The target is the ladderlectin-like protein of Xiphias gladius.

Target sequence: MKTLALSVLLCTMLALVRATSPPVKQLATGCPVGWTRGLYHCFRYVHNPLNWAAAEKHCQALGGNLASVHNPSDQTTIQRMILRLTRAYGPAWLGGSNCQNDDVWLWSDGSVFRYRHCYKFDNGGGKQHCLQMNYGPNKCWDDLQCSDRRPFVCAKKL

Starting binder sequence: NLYERALEFSRKMYLFFRREYKELKEEVEELEKEGKATKDEKQFLEYVKKQYEFFKKMYKELAQ

All structures and effects on binding described here are computed, not measured.

## Variant 1: E20D and L31Y

Together, E20D and L31Y in the binder's first helix are computed to be unfavorable. The shorter Asp20 keeps the salt bridge to target Arg80, while Tyr31 packs against target Arg87, which leucine only grazed. These contacts do not explain the decline, and the starting design remains the template.

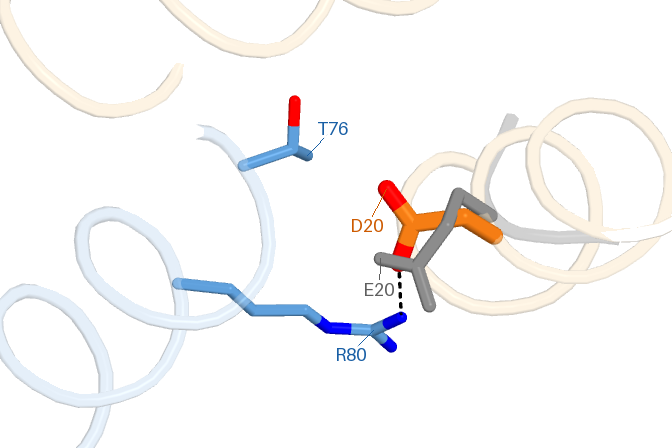
E20D near target Thr76 and Arg80, with the old side chain gray, the new one orange and target residues blue. Here and below, any dashes link polar atoms that lie close in one sampled model; the discussion ignores those that don't recur across predictions.

## Variant 2: Q51R

Q51R, in the second helix, is computed to be neutral. The longer arginine rests on target Pro72, which glutamine hardly reached, but the added contact brings no evident gain and the edit is dropped.

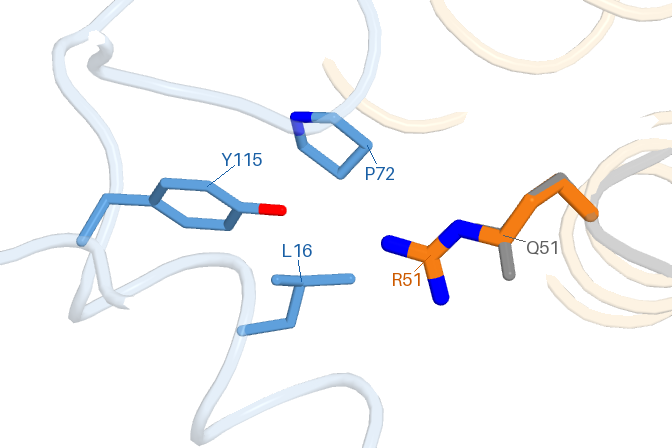
Q51R with target Leu16, Pro72 and Tyr115, the old binder overlaid on the new pose.

## Variant 3: Y47N

The second-helix edit Y47N is computed to be favorable. Tyr47 lay against target His117, whereas Asn47 only brushes target Tyr89. Since the design improves while giving up a contact, a small polar side chain may fit here better than a bulky ring. This variant becomes the template.

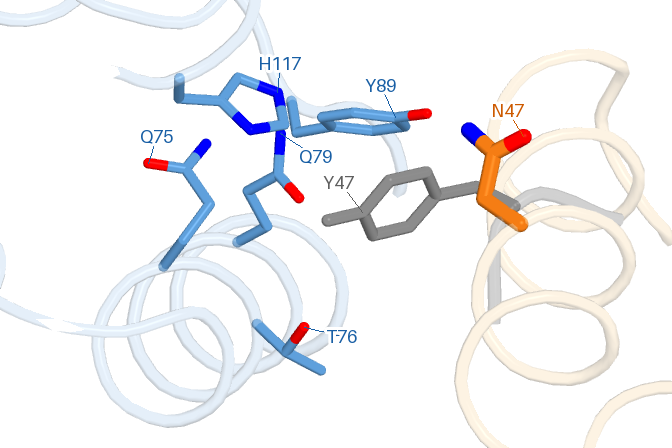
Y47N among target Gln75, Thr76, Gln79, Tyr89 and His117.

## Variant 4: F16L and E41I

Combining F16L in the first helix with E41I in the second is computed to be strongly unfavorable, and no reliable pose emerges. In the template, Phe16 covers target Ser73 and Thr76, while Glu41 packs on target Leu83 and pairs with Arg87. Leucine offers less surface and isoleucine has no charge, so either loss could matter.

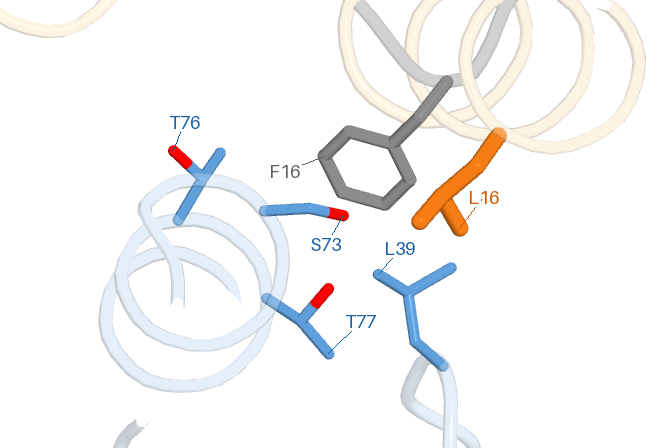
F16L near target Leu39, Ser73, Thr76 and Thr77.

## Variant 5: K12R and F44L

K12R with F44L is computed to be unfavorable. Binder position 12, in the first helix, only skims target Tyr40 with either side chain. In the second helix, Phe44 spans target Thr76, Gln79, Arg80, Leu83 and Tyr89, and leucine no longer reaches Thr76. Poorer filling of this site is a plausible cause, though the edits are not separated.

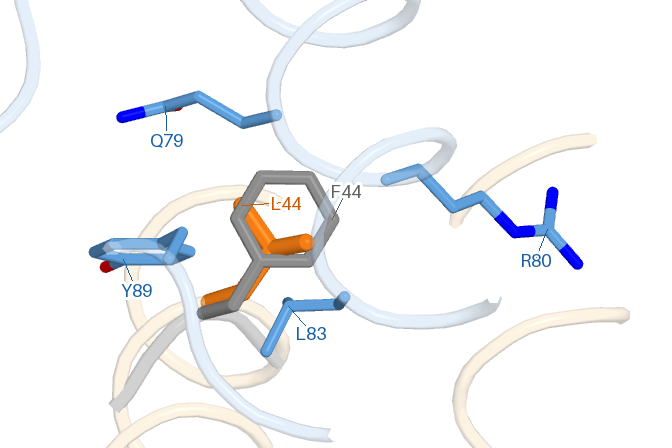
F44L with target Gln79, Arg80, Leu83 and Tyr89, the old binder overlaid on the new pose.

## Variant 6: F17M

On its own, F17M is computed to be strongly unfavorable. Phe17, in the first helix, lies against target Pro72 and Thr76, and with methionine the binder cannot be placed confidently. Hydrophobicity alone seems insufficient: a flat, rigid ring probably sits against proline better than a flexible chain does.

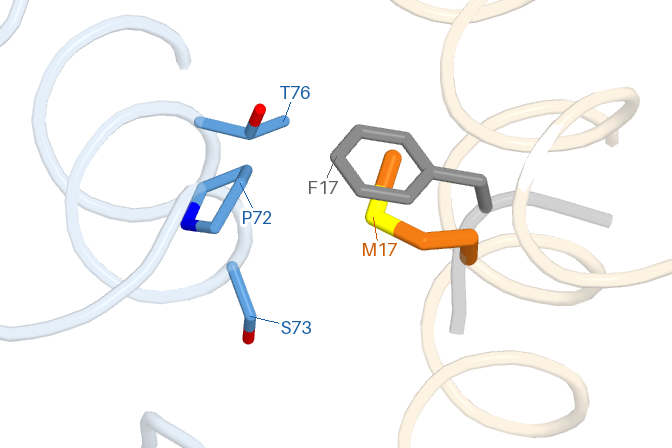
F17M beside target Pro72, Ser73 and Thr76.

## Variant 7: F16Q and F44Q

The pair F16Q and F44Q is computed to be highly unfavorable, leaving the pose uncertain. Both phenylalanines pack on the target helix that carries Thr76. Polar amides probably cannot replace that nonpolar cover, although the share of each edit is unknown.

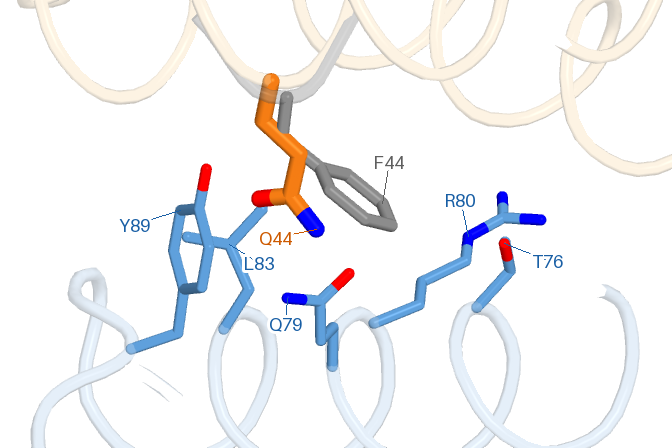
F44Q overlaid on the earlier pose, with target Thr76, Gln79, Arg80, Leu83 and Tyr89.

## Variant 8: E20W and L31D

A variant carrying E20W and L31D is computed to be strongly unfavorable. Trp20 retains contact with target Thr76 and Arg80 and adds Thr77, but forfeits the salt bridge to Arg80. Asp31 forms a new one with target Arg87. The ion pair at binder position 20 may be the more valuable, but either edit could be responsible.

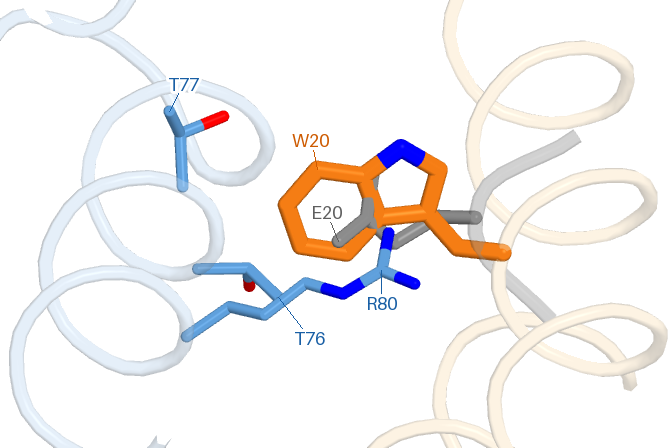
E20W against target Thr76, Thr77 and Arg80.

## Variant 9: E20Y and F55V

E20Y together with F55V is also computed to be strongly unfavorable, with no dependable pose. Tyrosine cannot reproduce the charge pairing of Glu20 with target Arg80. Valine, in the second helix, is much smaller than the Phe55 that rests on target Pro72 and favors helices less. Both changes may contribute.

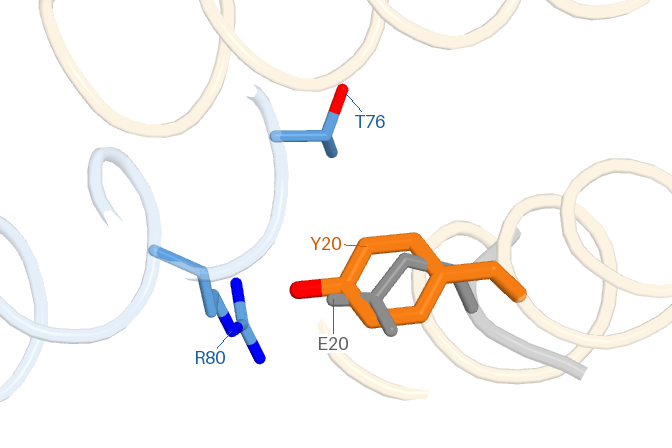
E20Y near target Thr76 and Arg80.

## Variant 10: N47W

N47W is computed to be unfavorable. Where Asn47 scarcely met target Tyr89, tryptophan packs on target Pro72, Gln75 and His117. Binder Phe17 and Gln51 also gain contacts, but binder Lys36 and Thr38 lose their hydrogen bonds to target Arg87, and binder Asp40 leaves target Ala88. The large ring appears to shift the binder at the expense of these loop contacts, consistent with the earlier benefit of removing tyrosine.

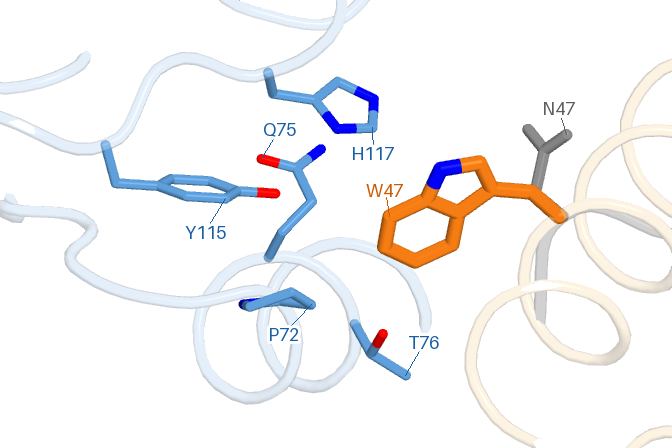
N47W with target Pro72, Gln75, Thr76, Tyr115 and His117, the old binder overlaid on the new pose.

## Variant 11: L24Y and F55Y

Jointly, L24Y and F55Y are computed to make little difference. Tyr24, in the first helix, turns a marginal contact with target Arg80 into packing, and Tyr55 keeps a ring on target Pro72. Binder Phe9 also reaches Pro72, while Glu41 loses target Leu83. Gains and losses may cancel, and the template is unchanged.

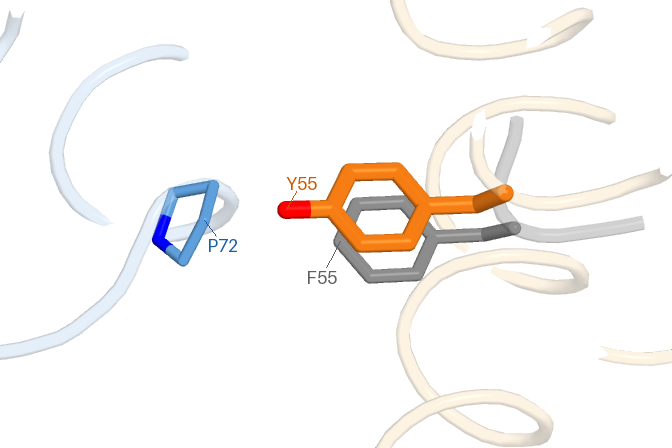
F55Y beside target Pro72.

## Variant 12: K12R and E34K

The combination of K12R and E34K is computed to be favorable. Arg12 lightly touches target Leu39 as well as Tyr40, while binder position 34, at the end of the first helix, makes no lasting target contact with either side chain. The contacts hardly account for the gain, and neither edit can be credited alone. Both enter the template.

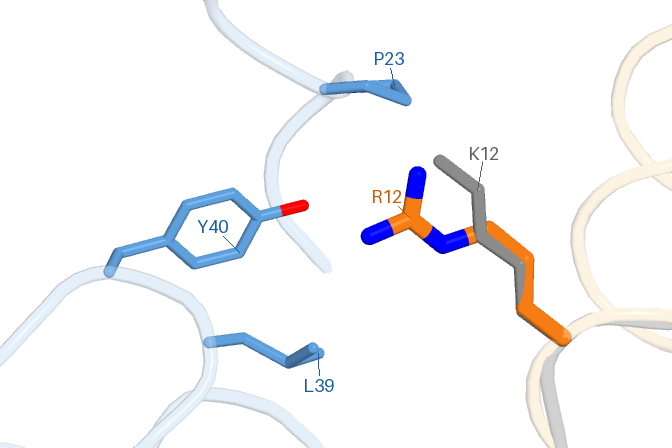
K12R with target Pro23, Leu39 and Tyr40, the old binder overlaid on the new pose.

## Variant 13: L2F

L2F, at the start of the first helix, is computed to be neutral and is not kept. Phenylalanine loses the packing of Leu2 on target Leu14, while binder Arg12 gains a hydrogen bond to target Tyr40. The Leu14 contact appears dispensable.

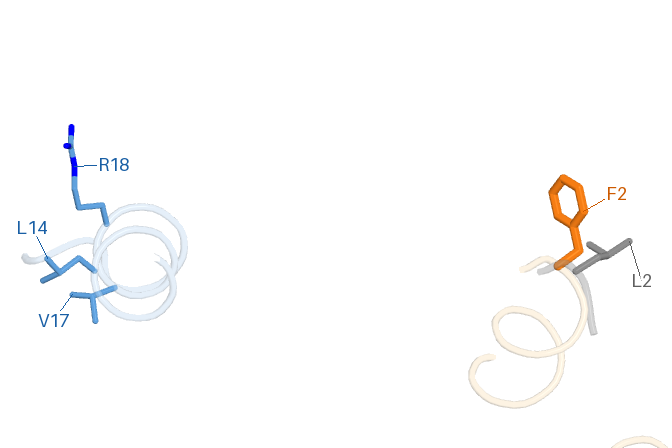
L2F near target Leu14, Val17 and Arg18.

## Variant 14: A6F and F54N

A6F with F54N is likewise computed to be neutral. In the first helix, Ala6 grazed target Met13 and Val17; in the second, Phe54 packed on target Leu9 and Leu16. Neither replacement holds a steady contact, though binder Arg12 again bonds to target Tyr40. The target's N-terminal helix seems to contribute little, and the template stands.

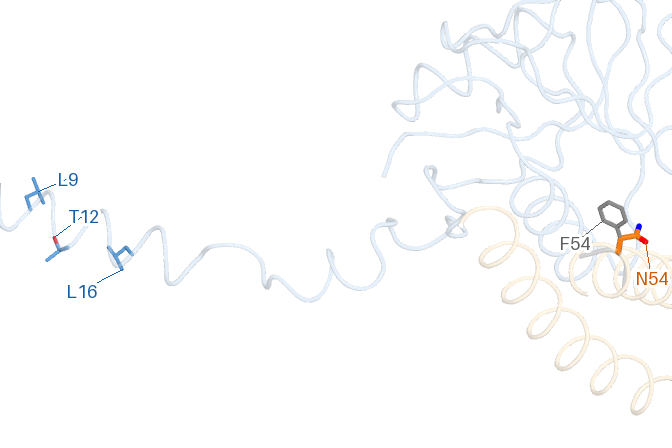
F54N near target Leu9, Thr12 and Leu16.

## Variant 15: A37L and F44L

Introducing A37L and F44L is computed to be strongly unfavorable. Position 37, in the binder's loop, has no stable target contact before or after, and Leu44 again misses target Thr76. Binder Phe16 gains target Leu39, but binder Met13 leaves target Pro72 and Thr38 releases target Arg87. Both variants containing Leu44 decline, which casts suspicion on it, although Leu37 may also disturb the loop.

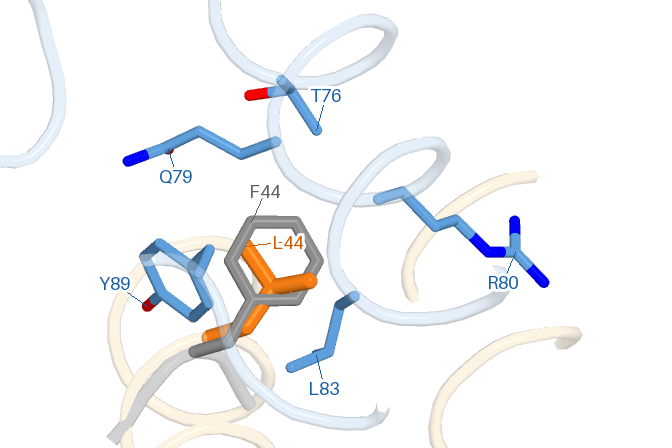
F44L among target Thr76, Gln79, Arg80, Leu83 and Tyr89.

## Variant 16: K36R and D40E

The edits K36R and D40E are computed to be neutral and are not retained. Binder loop residue 36 bonds to target Arg87 through its backbone, which arginine preserves. Glu40, in the second helix, reproduces the aspartate's packing on target Ala88 and Tyr89, its hydrogen bond to the Tyr89 backbone and its salt bridge to Lys139. Either acid appears to serve.

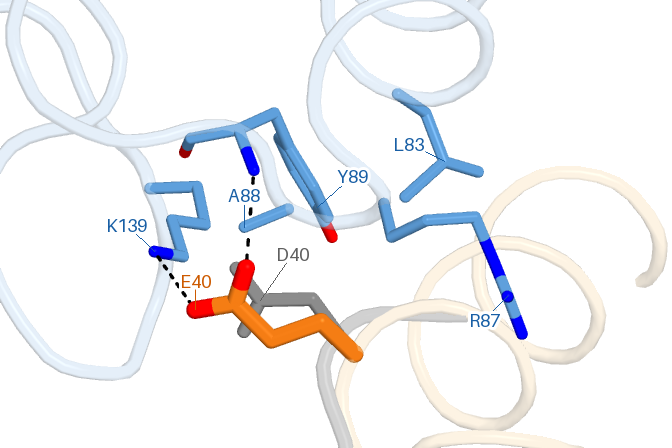
D40E with target Leu83, Arg87, Ala88, Tyr89 and Lys139.

## Variant 17: R5Q and F17S

Paired in the first helix, R5Q and F17S are computed to be highly unfavorable, and the pose becomes unreliable. Arg5 packed on target Val17, and Phe17 on target Pro72 and Thr76. Given the earlier result with methionine, losing the ring at binder position 17 is the likelier cause.

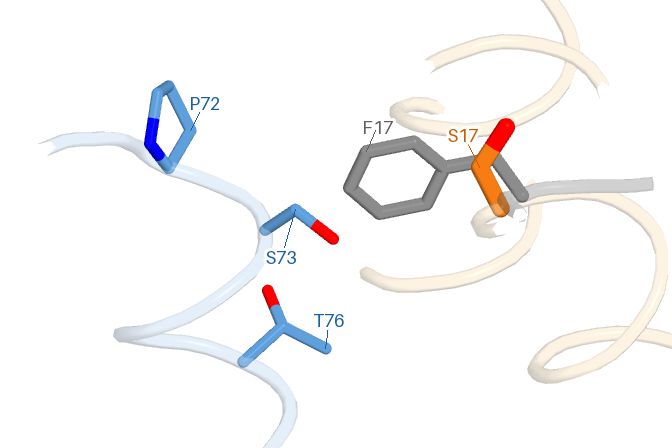
F17S beside target Pro72, Ser73 and Thr76.

## Variant 18: M58F

M58F, in the second helix, is computed to have no appreciable effect and is set aside. Met58 packed on target Met13, whereas phenylalanine finds no steady partner. Again, a contact with the target's N-terminal helix seems expendable.

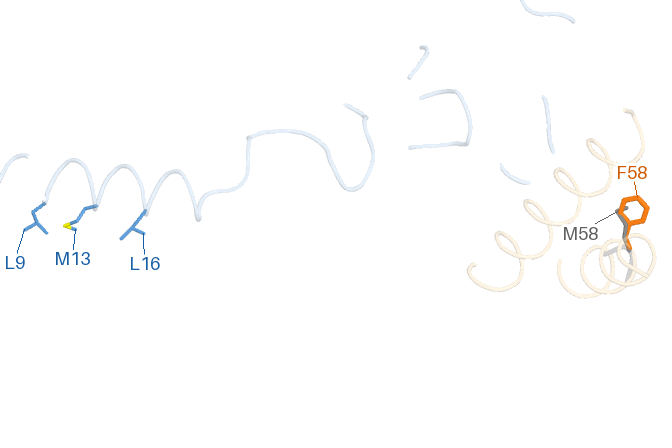
M58F near target Leu9, Met13 and Leu16.

## Variant 19: F9T and F44N

F9T combined with F44N is computed to be strongly unfavorable, without a credible pose. In the first helix, Phe9 touched target Leu16, Val17, Thr20 and Pro72, while Phe44 filled the site between target Thr76 and Tyr89. Small polar side chains presumably leave both surfaces poorly covered, but their effects cannot be separated.

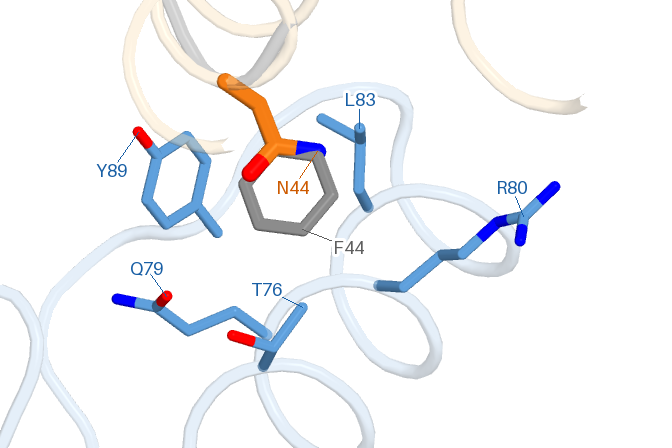
F44N overlaid on the earlier pose, with target Thr76, Gln79, Arg80, Leu83 and Tyr89.

## What the predictions favor

The best design is variant 12, which carries Y47N, K12R and E34K. It is computed to be far more favorable than the start, with a confidently predicted interface.

Final binder sequence: NLYERALEFSRRMYLFFRREYKELKEEVEELEKKGKATKDEKQFLENVKKQYEFFKKMYKELAQ

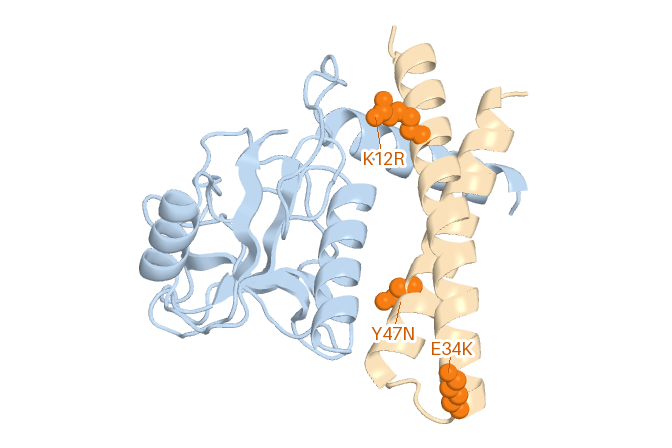
The final complex, with the target pale blue, the binder pale orange and side chains that differ from the start as orange spheres.

The predictions favor aromatic cover of the target helix from Pro72 to Leu83. The clearest case is binder Phe17, where even methionine is poorly tolerated. Phe44 and Phe16 also appear important, though they are edited only alongside other positions. Binder position 55 seems to accept phenylalanine or tyrosine against target Pro72.

Around these rings, the modelled interface pairs acids with the target's basic residues: binder Glu20, Glu23 and Glu27 with Arg80, Glu41 with Arg87, and either acid at position 40 with Lys139. The hydrogen bonds from the binder's loop to target Arg87 seem worth preserving. Binder position 47 favors the small, polar asparagine, and Arg12 and Lys34 are supported as a pair.

The predictions argue against bulky rings at binder position 47 and, less certainly, against replacing Glu20 or making the central phenylalanines smaller or polar. Individual contacts with the target's N-terminal helix appear to matter little, and added contact is not in itself a sign of a better design.